# Shaping a minibinder against the endoribonuclease YoeB

An arginine projects from a helix of the cyanobacterial endoribonuclease YoeB, offering a charged tip for salt bridges and a long stem for packing. The site around it combines phenylalanines and leucines with acidic and basic side chains.

The target sequence is: MPKGKKRKNKKQPPSSESNQPSSYSLAPVFHEQFKEDLRWWAANNQKIYDKVFDLIEDILDGDPFTGKGHPEPLKYMNYSGVWSRRIDQEHRIVYRVHNQKIHFLQGRYHY

The starting design, an 85-residue minibinder, is: QVAEFLGSKEGKKAMRKLMRLYFEFEYMMFVFLKALKRRIEEKEESGESTEEAEAQLEIAKKKYQNFSKAFGILLDEYGERAAAQ

This is the structural model for those sequences.
């Protein structure tokens, strides 16, 4: 165990980037309710509007299950892979990771 | 090639900027469409003709719908090509 191979998330000097998994490059799908919520924020609260985009980018750039806004799984009928990110005390982004896509379902109110 | 660019680090960054610009434009179009509707109402109240303003509203609505649909298709293409890498 001298090399700590499980801890070598970094680096090999070889600049072979093609071997990296692309699990964090999932395509977004913006559902109509999410778009309506985003328009509502654009009209009513620019600060929250900007925060929603910050959360969208965090969800898309990294691991969709960790990051900003206290990601937590939700019970959502019979669907798996449904999560939320906190916008503030009253509002959440609700999204689903399913079939290699990230579905943005809702961006206003509690789930 | 377009597919290779869309899957690259630069392409993913560009797509995120395009998403932000799309939603900014969608909001401005929504405000513009509301303003056109208000102008039609004002002309009705004053007895002025609304035909030109109504034609402008229909053109703007059609362009908005076409742009929104095209952007949805682009996101689907991006996701398929990025996942293939």

The binder meets the target through its second and third helices, and every substitution is made in the binder. All structures and binding effects described here are computed predictions, not experimental observations.

## Round 1: Phe23→His

Binder Phe23, in helix 2, rests against target Phe30, Leu38 and Phe53, with a backbone hydrogen bond to target Tyr49. The predicted grip of the Phe23→His variant loosens, and the starting design remains the running best.

The variant cannot be placed reliably on the target. A smaller, more polar ring probably suits this hydrophobic patch poorly.

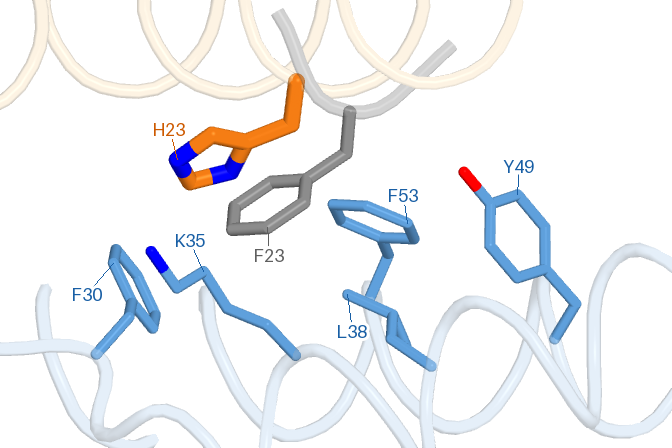
Phe23→His is laid onto the earlier pose, with the old side chain gray, the new one orange, and target Phe30, Lys35, Leu38, Tyr49 and Phe53 blue. In every panel, a dashed line is a polar contact in that particular model; the text counts only contacts that most of the models share.

## Round 2: Lys37→Glu

Binder Lys37, in helix 2, has no lasting contact with the target. As far as predicted binding goes, Lys37→Glu is beneficial, and it is carried forward.

Glu37 finds no steady partner either, so contacts do not explain the gain. A more negative binder may better complement this lysine-rich target at a distance.

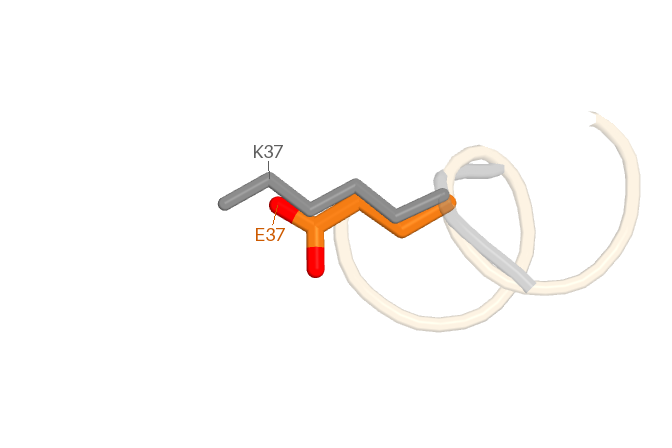
Lys37→Glu is shown with the old binder laid onto the new pose and no target residue near enough to draw.

## Round 3: Tyr27→Thr

Binder Tyr27, in helix 2, lies across target Arg39, Ala42 and Ala43. The predicted effect of Tyr27→Thr on binding is unfavorable, so tyrosine stays.

Threonine keeps only the Arg39 contact, although binder Glu26 gains a salt bridge to target Lys35. The short side chain apparently covers less of the flat surface formed by the two alanines.

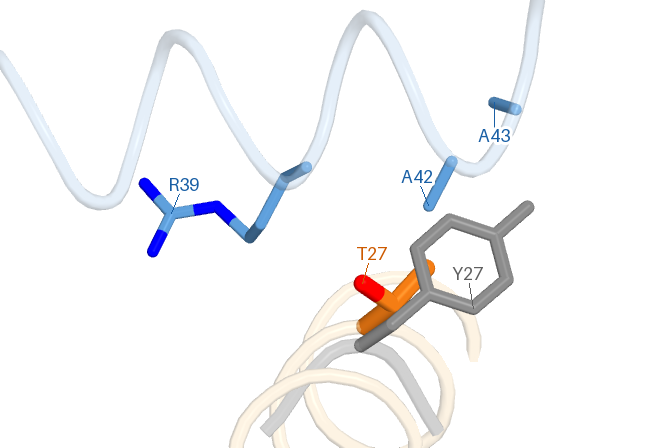
Tyr27→Thr is shown with target Arg39, Ala42 and Ala43.

## Round 4: Gly72→Glu

Binder Gly72, in helix 3, makes no steady target contact. Gly72→Glu is predicted to make the binder more potent than the running best, and it is kept.

Glu72 forms no persistent contact to account for this. Replacing glycine may steady the helix, and the added negative charge could also help.

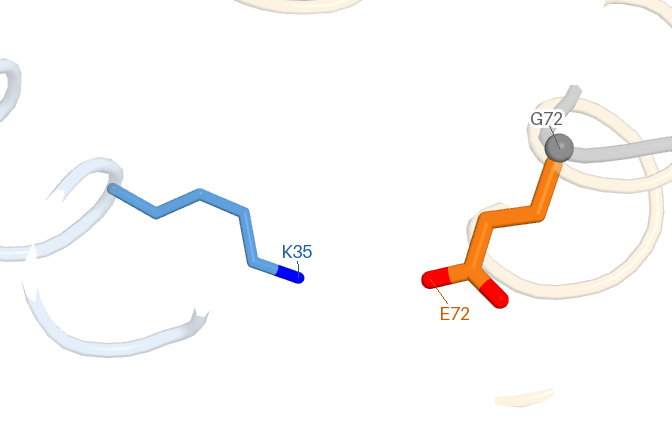
Gly72→Glu is shown with target Lys35.

## Round 5: Ala82→Leu

Binder Ala82, near the end of helix 3, only grazes target Tyr24 and Ser25. With Ala82→Leu, the modelled grip tightens, giving a new running best.

Leucine settles against Ser25 in a target loop, plausibly because of its longer reach. Binder Lys12 and Tyr64 gain hydrogen bonds to target Ser25 and Arg39, respectively, while binder Phe23 loses contact with target Lys35.

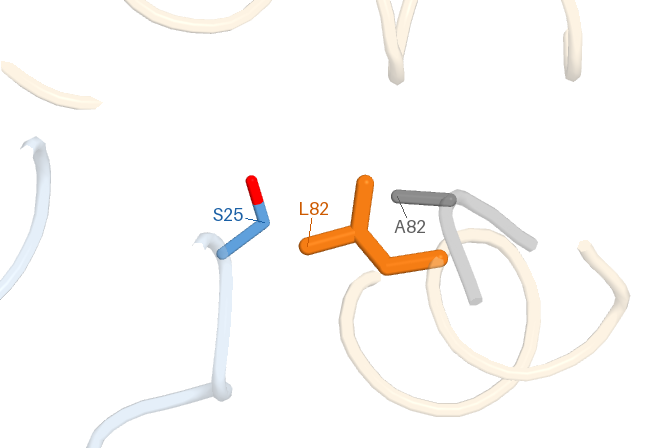
Ala82→Leu is shown with target Ser25.

## Round 6: Tyr27→Thr

With Glu72 and Leu82 now in the binder, its Tyr27 still covers target Arg39, Ala42 and Ala43. For computed binding, Tyr27→Thr is detrimental and is dropped.

Threonine merely brushes Arg39 and Ala42, while binder Phe23 regains target Lys35. Losing the ring's broad surface again seems the likely cost.

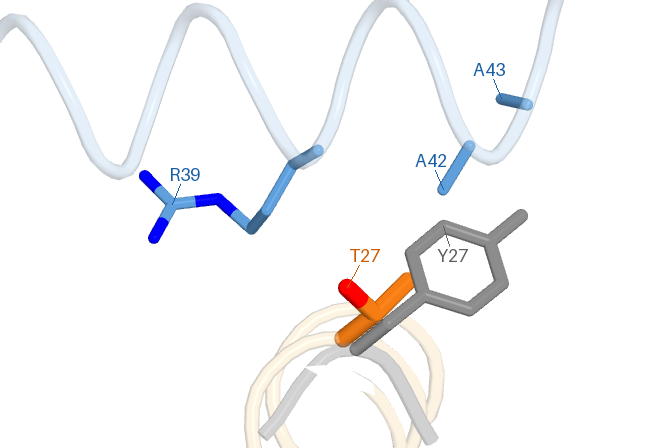
Tyr27→Thr appears beside target Arg39, Ala42 and Ala43.

## Round 7: Gly79→Met

Binder Gly79, in helix 3, sits just within reach of target Ala27. The prediction for Gly79→Met is unfavorable for binding, so glycine remains.

Methionine lies against target Ser25, Leu26 and Ala27, and binder Phe23 picks up target Lys35. However, the hydrogen bonds from binder Lys12 and Tyr64 disappear, and binder Leu75 leaves target Phe30. The added bulk may shift the helix, so that local gains cost contacts elsewhere.

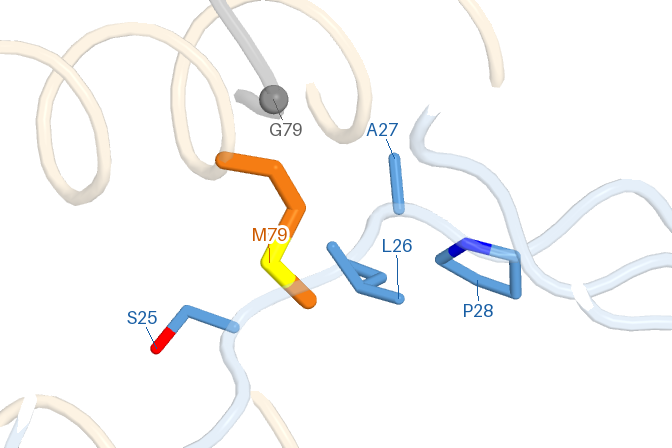
Gly79→Met is shown with target Ser25, Leu26, Ala27 and Pro28.

## Round 8: Arg16→Glu

Binder Arg16, in helix 2, lies against target Glu57 and Asp61 and forms salt bridges with both. Arg16→Glu is expected to leave the binder far less potent than the running best, and it is discarded.

Glutamate still touches Glu57, but places a negative charge beside both acids, probably turning attraction into repulsion. Binder Glu24 also loses its hydrogen bond to target Tyr49.

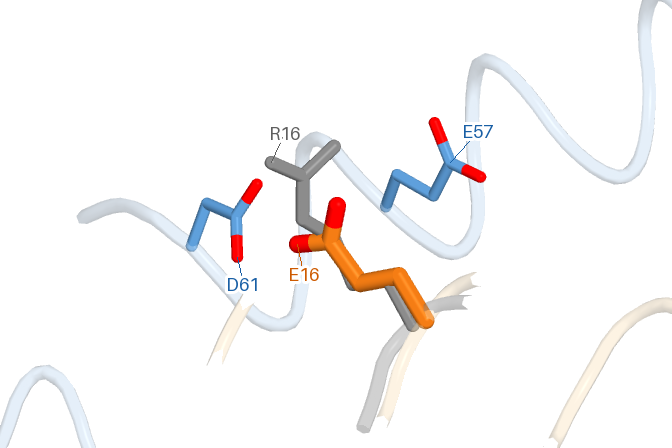
Arg16→Glu is shown with target Glu57 and Asp61.

## Round 9: Phe30→Asp

The binder's own Phe30, in helix 2, leans on target Arg39. The predicted grip of the Phe30→Asp variant loosens, so phenylalanine stays.

Aspartate keeps contact with Arg39 and adds a salt bridge, but binder Tyr64 loses its hydrogen bond to that arginine. Binder Phe23 gains target Lys35. An exposed charge pair must compete with water and may not repay the loss of aromatic packing.

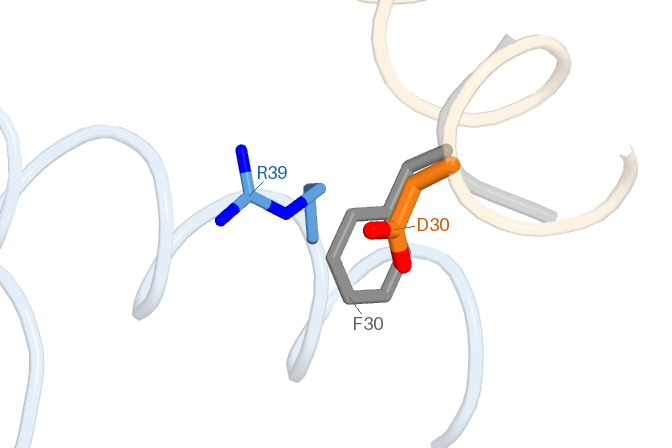
Binder Phe30→Asp is shown with target Arg39.

## Round 10: Phe23→His

In the running best, binder Phe23 nestles among target Phe30, Leu38 and Phe53. As far as modelled binding goes, Phe23→His is severely detrimental and is not kept.

Again, no dependable pose emerges from which to read new contacts. The repeated result suggests that this patch favors a nonpolar ring.

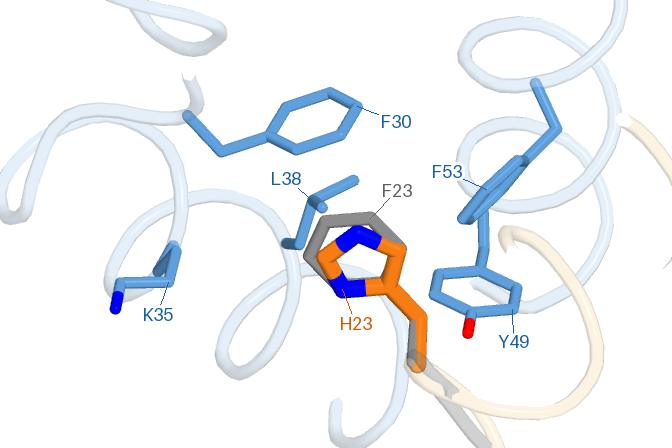
Phe23→His is shown with target Phe30, Lys35, Leu38, Tyr49 and Phe53.

## Round 11: Tyr22→Asp/Glu26→Asp

In helix 2, binder Tyr22 skims target Lys35, and binder Glu26 forms a salt bridge with target Arg39. The pair's computed effect on binding is strongly unfavorable, and neither substitution is retained.

Asp26 preserves the bridge, Asp22 has no steady partner, and binder Lys12 loses its hydrogen bond to target Ser25. Removing a ring and adding two residues that form helices poorly could both matter, but this round cannot separate the substitutions.

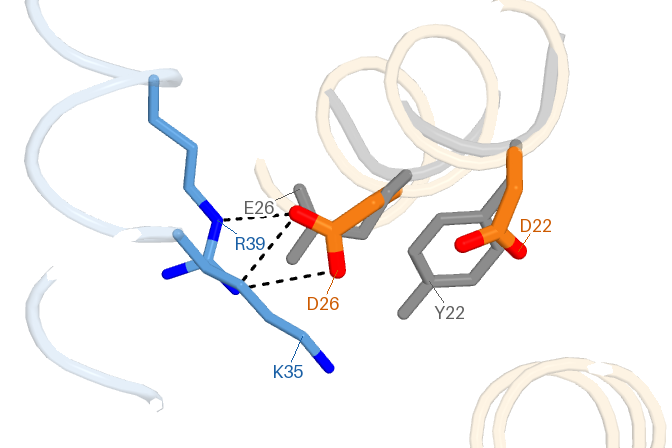
Tyr22→Asp/Glu26→Asp is shown with target Lys35 and Arg39.

## Round 12: Tyr64→Ala

Binder Tyr64, in helix 3, forms a hydrogen bond with target Arg39. Tyr64→Ala is predicted to render the binder less potent than the running best, so tyrosine remains.

Alanine makes no lasting contact, and the bond from binder Lys12 to target Ser25 also goes. The cost may reflect the missing hydroxyl, the missing bulk or both.

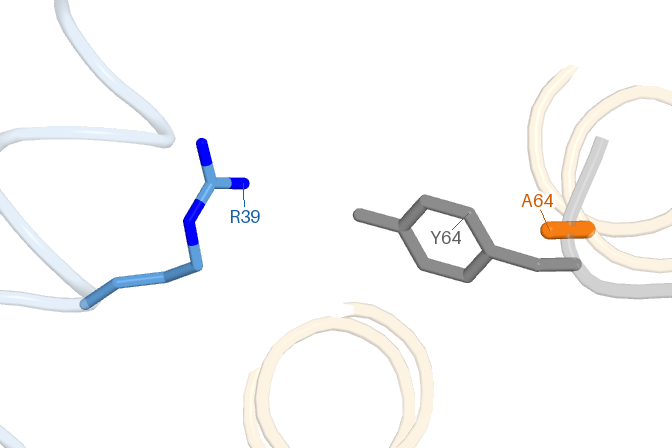
Tyr64→Ala is shown with target Arg39.

## Round 13: Met19→Ile/Ser68→Asp

Binder Met19, in helix 2, contacts target Phe30 and Leu60, while binder Ser68, in helix 3, scarcely reaches target Lys35. With Met19→Ile/Ser68→Asp, the predicted grip tightens, and both join the running best.

Ile19 keeps only target Phe30, and Asp68 forms a salt bridge with Lys35. Binder Phe23 adds target Phe34 and Lys35, binder Tyr78 meets target Ala27, and binder Tyr64 loses its bond to target Arg39. The new bridge and wider packing may both contribute, so neither substitution can be credited alone.

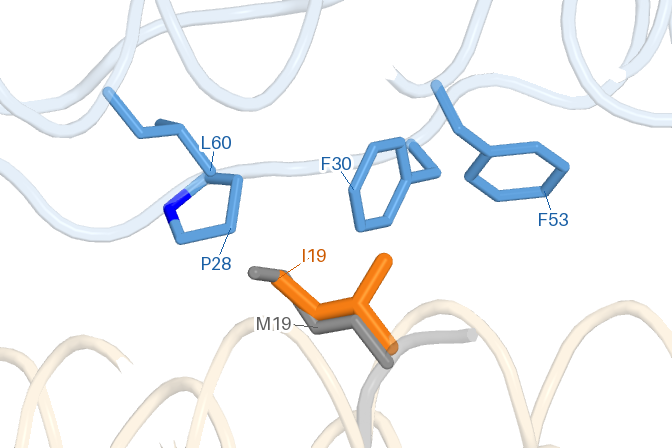
Met19→Ile is shown with target Pro28, Phe30, Phe53 and Leu60.

## Round 14: Lys34→Trp

Binder Lys34, in helix 2, has no regular partner on the target. For predicted binding, Lys34→Trp is roughly neutral, and the running best is unchanged.

Tryptophan finds no partner either. A large ring presumably adds little without a surface to cover.

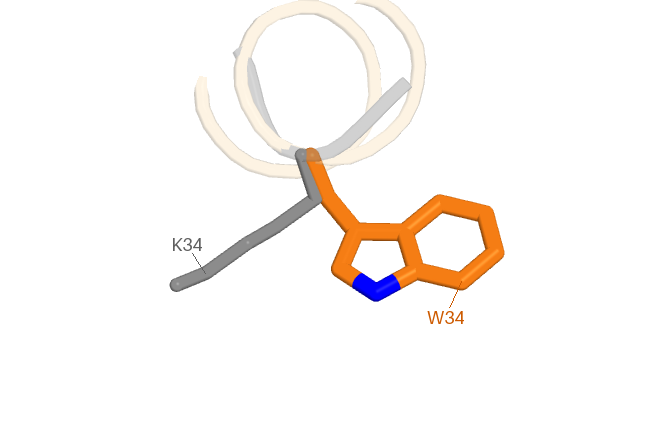
Lys34→Trp is shown with no target residue close enough to draw.

## Round 15: Glu24→Asp/Tyr27→Thr

Binder Glu24, in helix 2, touches and hydrogen-bonds to target Tyr49, while binder Tyr27 spans target Arg39, Ala42 and Ala43. The pair's computed effect on binding is about null, and it is not adopted.

Thr27 contacts Arg39 and Ala42, and Asp24 keeps the Tyr49 hydrogen bond and adds a backbone one. Binder Phe23 gains a backbone bond to the same tyrosine, binder Tyr64 rejoins target Arg39, and binder Lys12 leans on target Ser25. These gains may offset the lost ring, though either Asp24 or the changes kept in round 13 could be responsible.

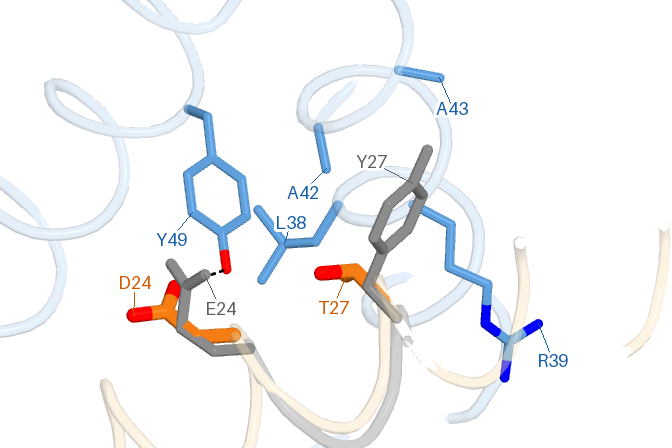
Glu24→Asp/Tyr27→Thr is shown with target Leu38, Arg39, Ala42, Ala43 and Tyr49.

## Round 16: Glu26→Asp

Binder Glu26 both rests on target Arg39 and forms a salt bridge with it. Glu26→Asp is expected to leave the binder about as potent as the running best, so glutamate stays.

Aspartate holds the bridge without the packing. Binder Tyr64 regains its bond to Arg39, while binder Arg16 loses its bridge to target Glu57. This tolerance points toward Tyr22→Asp as the main cost in round 11, although the surrounding binder has since changed.

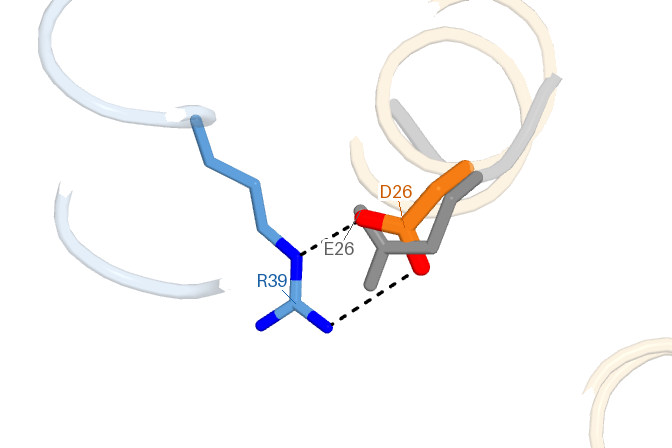
Glu26→Asp is shown with target Arg39.

## Round 17: Ile19→Val/Phe23→Tyr

Binder Ile19 touches target Phe30, and binder Phe23 sits among target Phe30, Phe34, Lys35, Leu38 and Phe53. The modelled grip of the Ile19→Val/Phe23→Tyr variant loosens, and the pair is dropped.

Both positions keep their partners, and only binder Glu24's packing against target Tyr49 is lost, so contacts explain little. Valine may fill less space, or tyrosine's hydroxyl may be costly to bury.

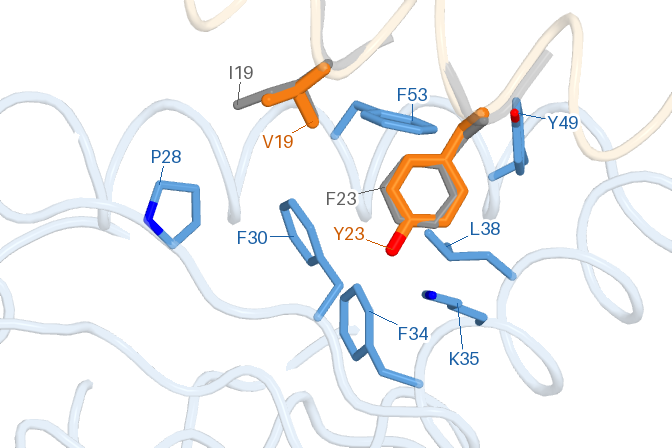
Ile19→Val/Phe23→Tyr is shown with target Pro28, Phe30, Phe34, Lys35, Leu38, Tyr49 and Phe53.

## The resulting design

The overall best comes from round 13 and carries Met19→Ile/Lys37→Glu/Ser68→Asp/Gly72→Glu/Ala82→Leu. It is predicted to bind far better than the starting design, with a confidently modelled interface.

Its sequence is: QVAEFLGSKEGKKAMRKLIRLYFEFEYMMFVFLKALERRIEEKEESGESTEEAEAQLEIAKKKYQNFDKAFEILLDEYGERLAAQ

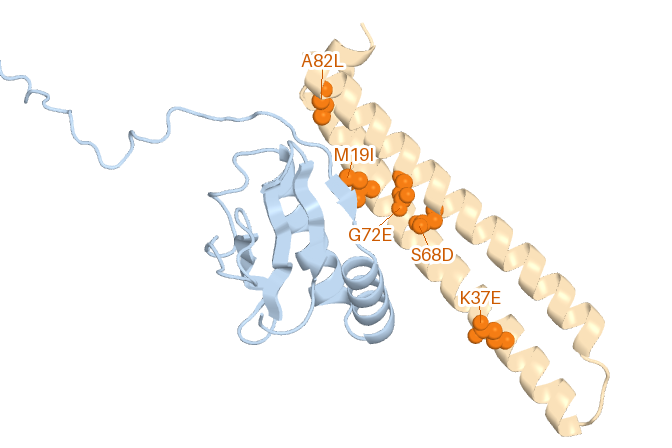
The whole final complex shows the target in pale blue, the binder in pale orange, and side chains that differ from the start as orange spheres.

## What YoeB wants from a binder

The predictions favor a nonpolar center, with binder Phe23 in the target's phenylalanine-rich patch and binder Ile19, Phe71 and Leu75 against target Phe30. At the edge, they favor binder Leu82 reaching target Ser25.

Around that center, they favor complementary charges, most clearly binder Arg16 facing target Glu57 and Asp61. Binder Arg20, Asp68 and Asp76 also pair with target Asp50, Lys35 and Lys101, respectively, though none is tested alone. Target Arg39 is best served by an acid at binder position 26 and aromatic side chains at 27, 30 and 64. Glutamates at binder positions 37 and 72 are favored despite having no steady contacts.

The predictions disfavor histidine at binder position 23, an acid at 16 or 30 and probably at 22, alanine at 64, and methionine at 79. Threonine at 27 is disfavored in both of its tests as a single substitution. Here, a new contact does not ensure better predicted binding, because it may come at the expense of existing ones.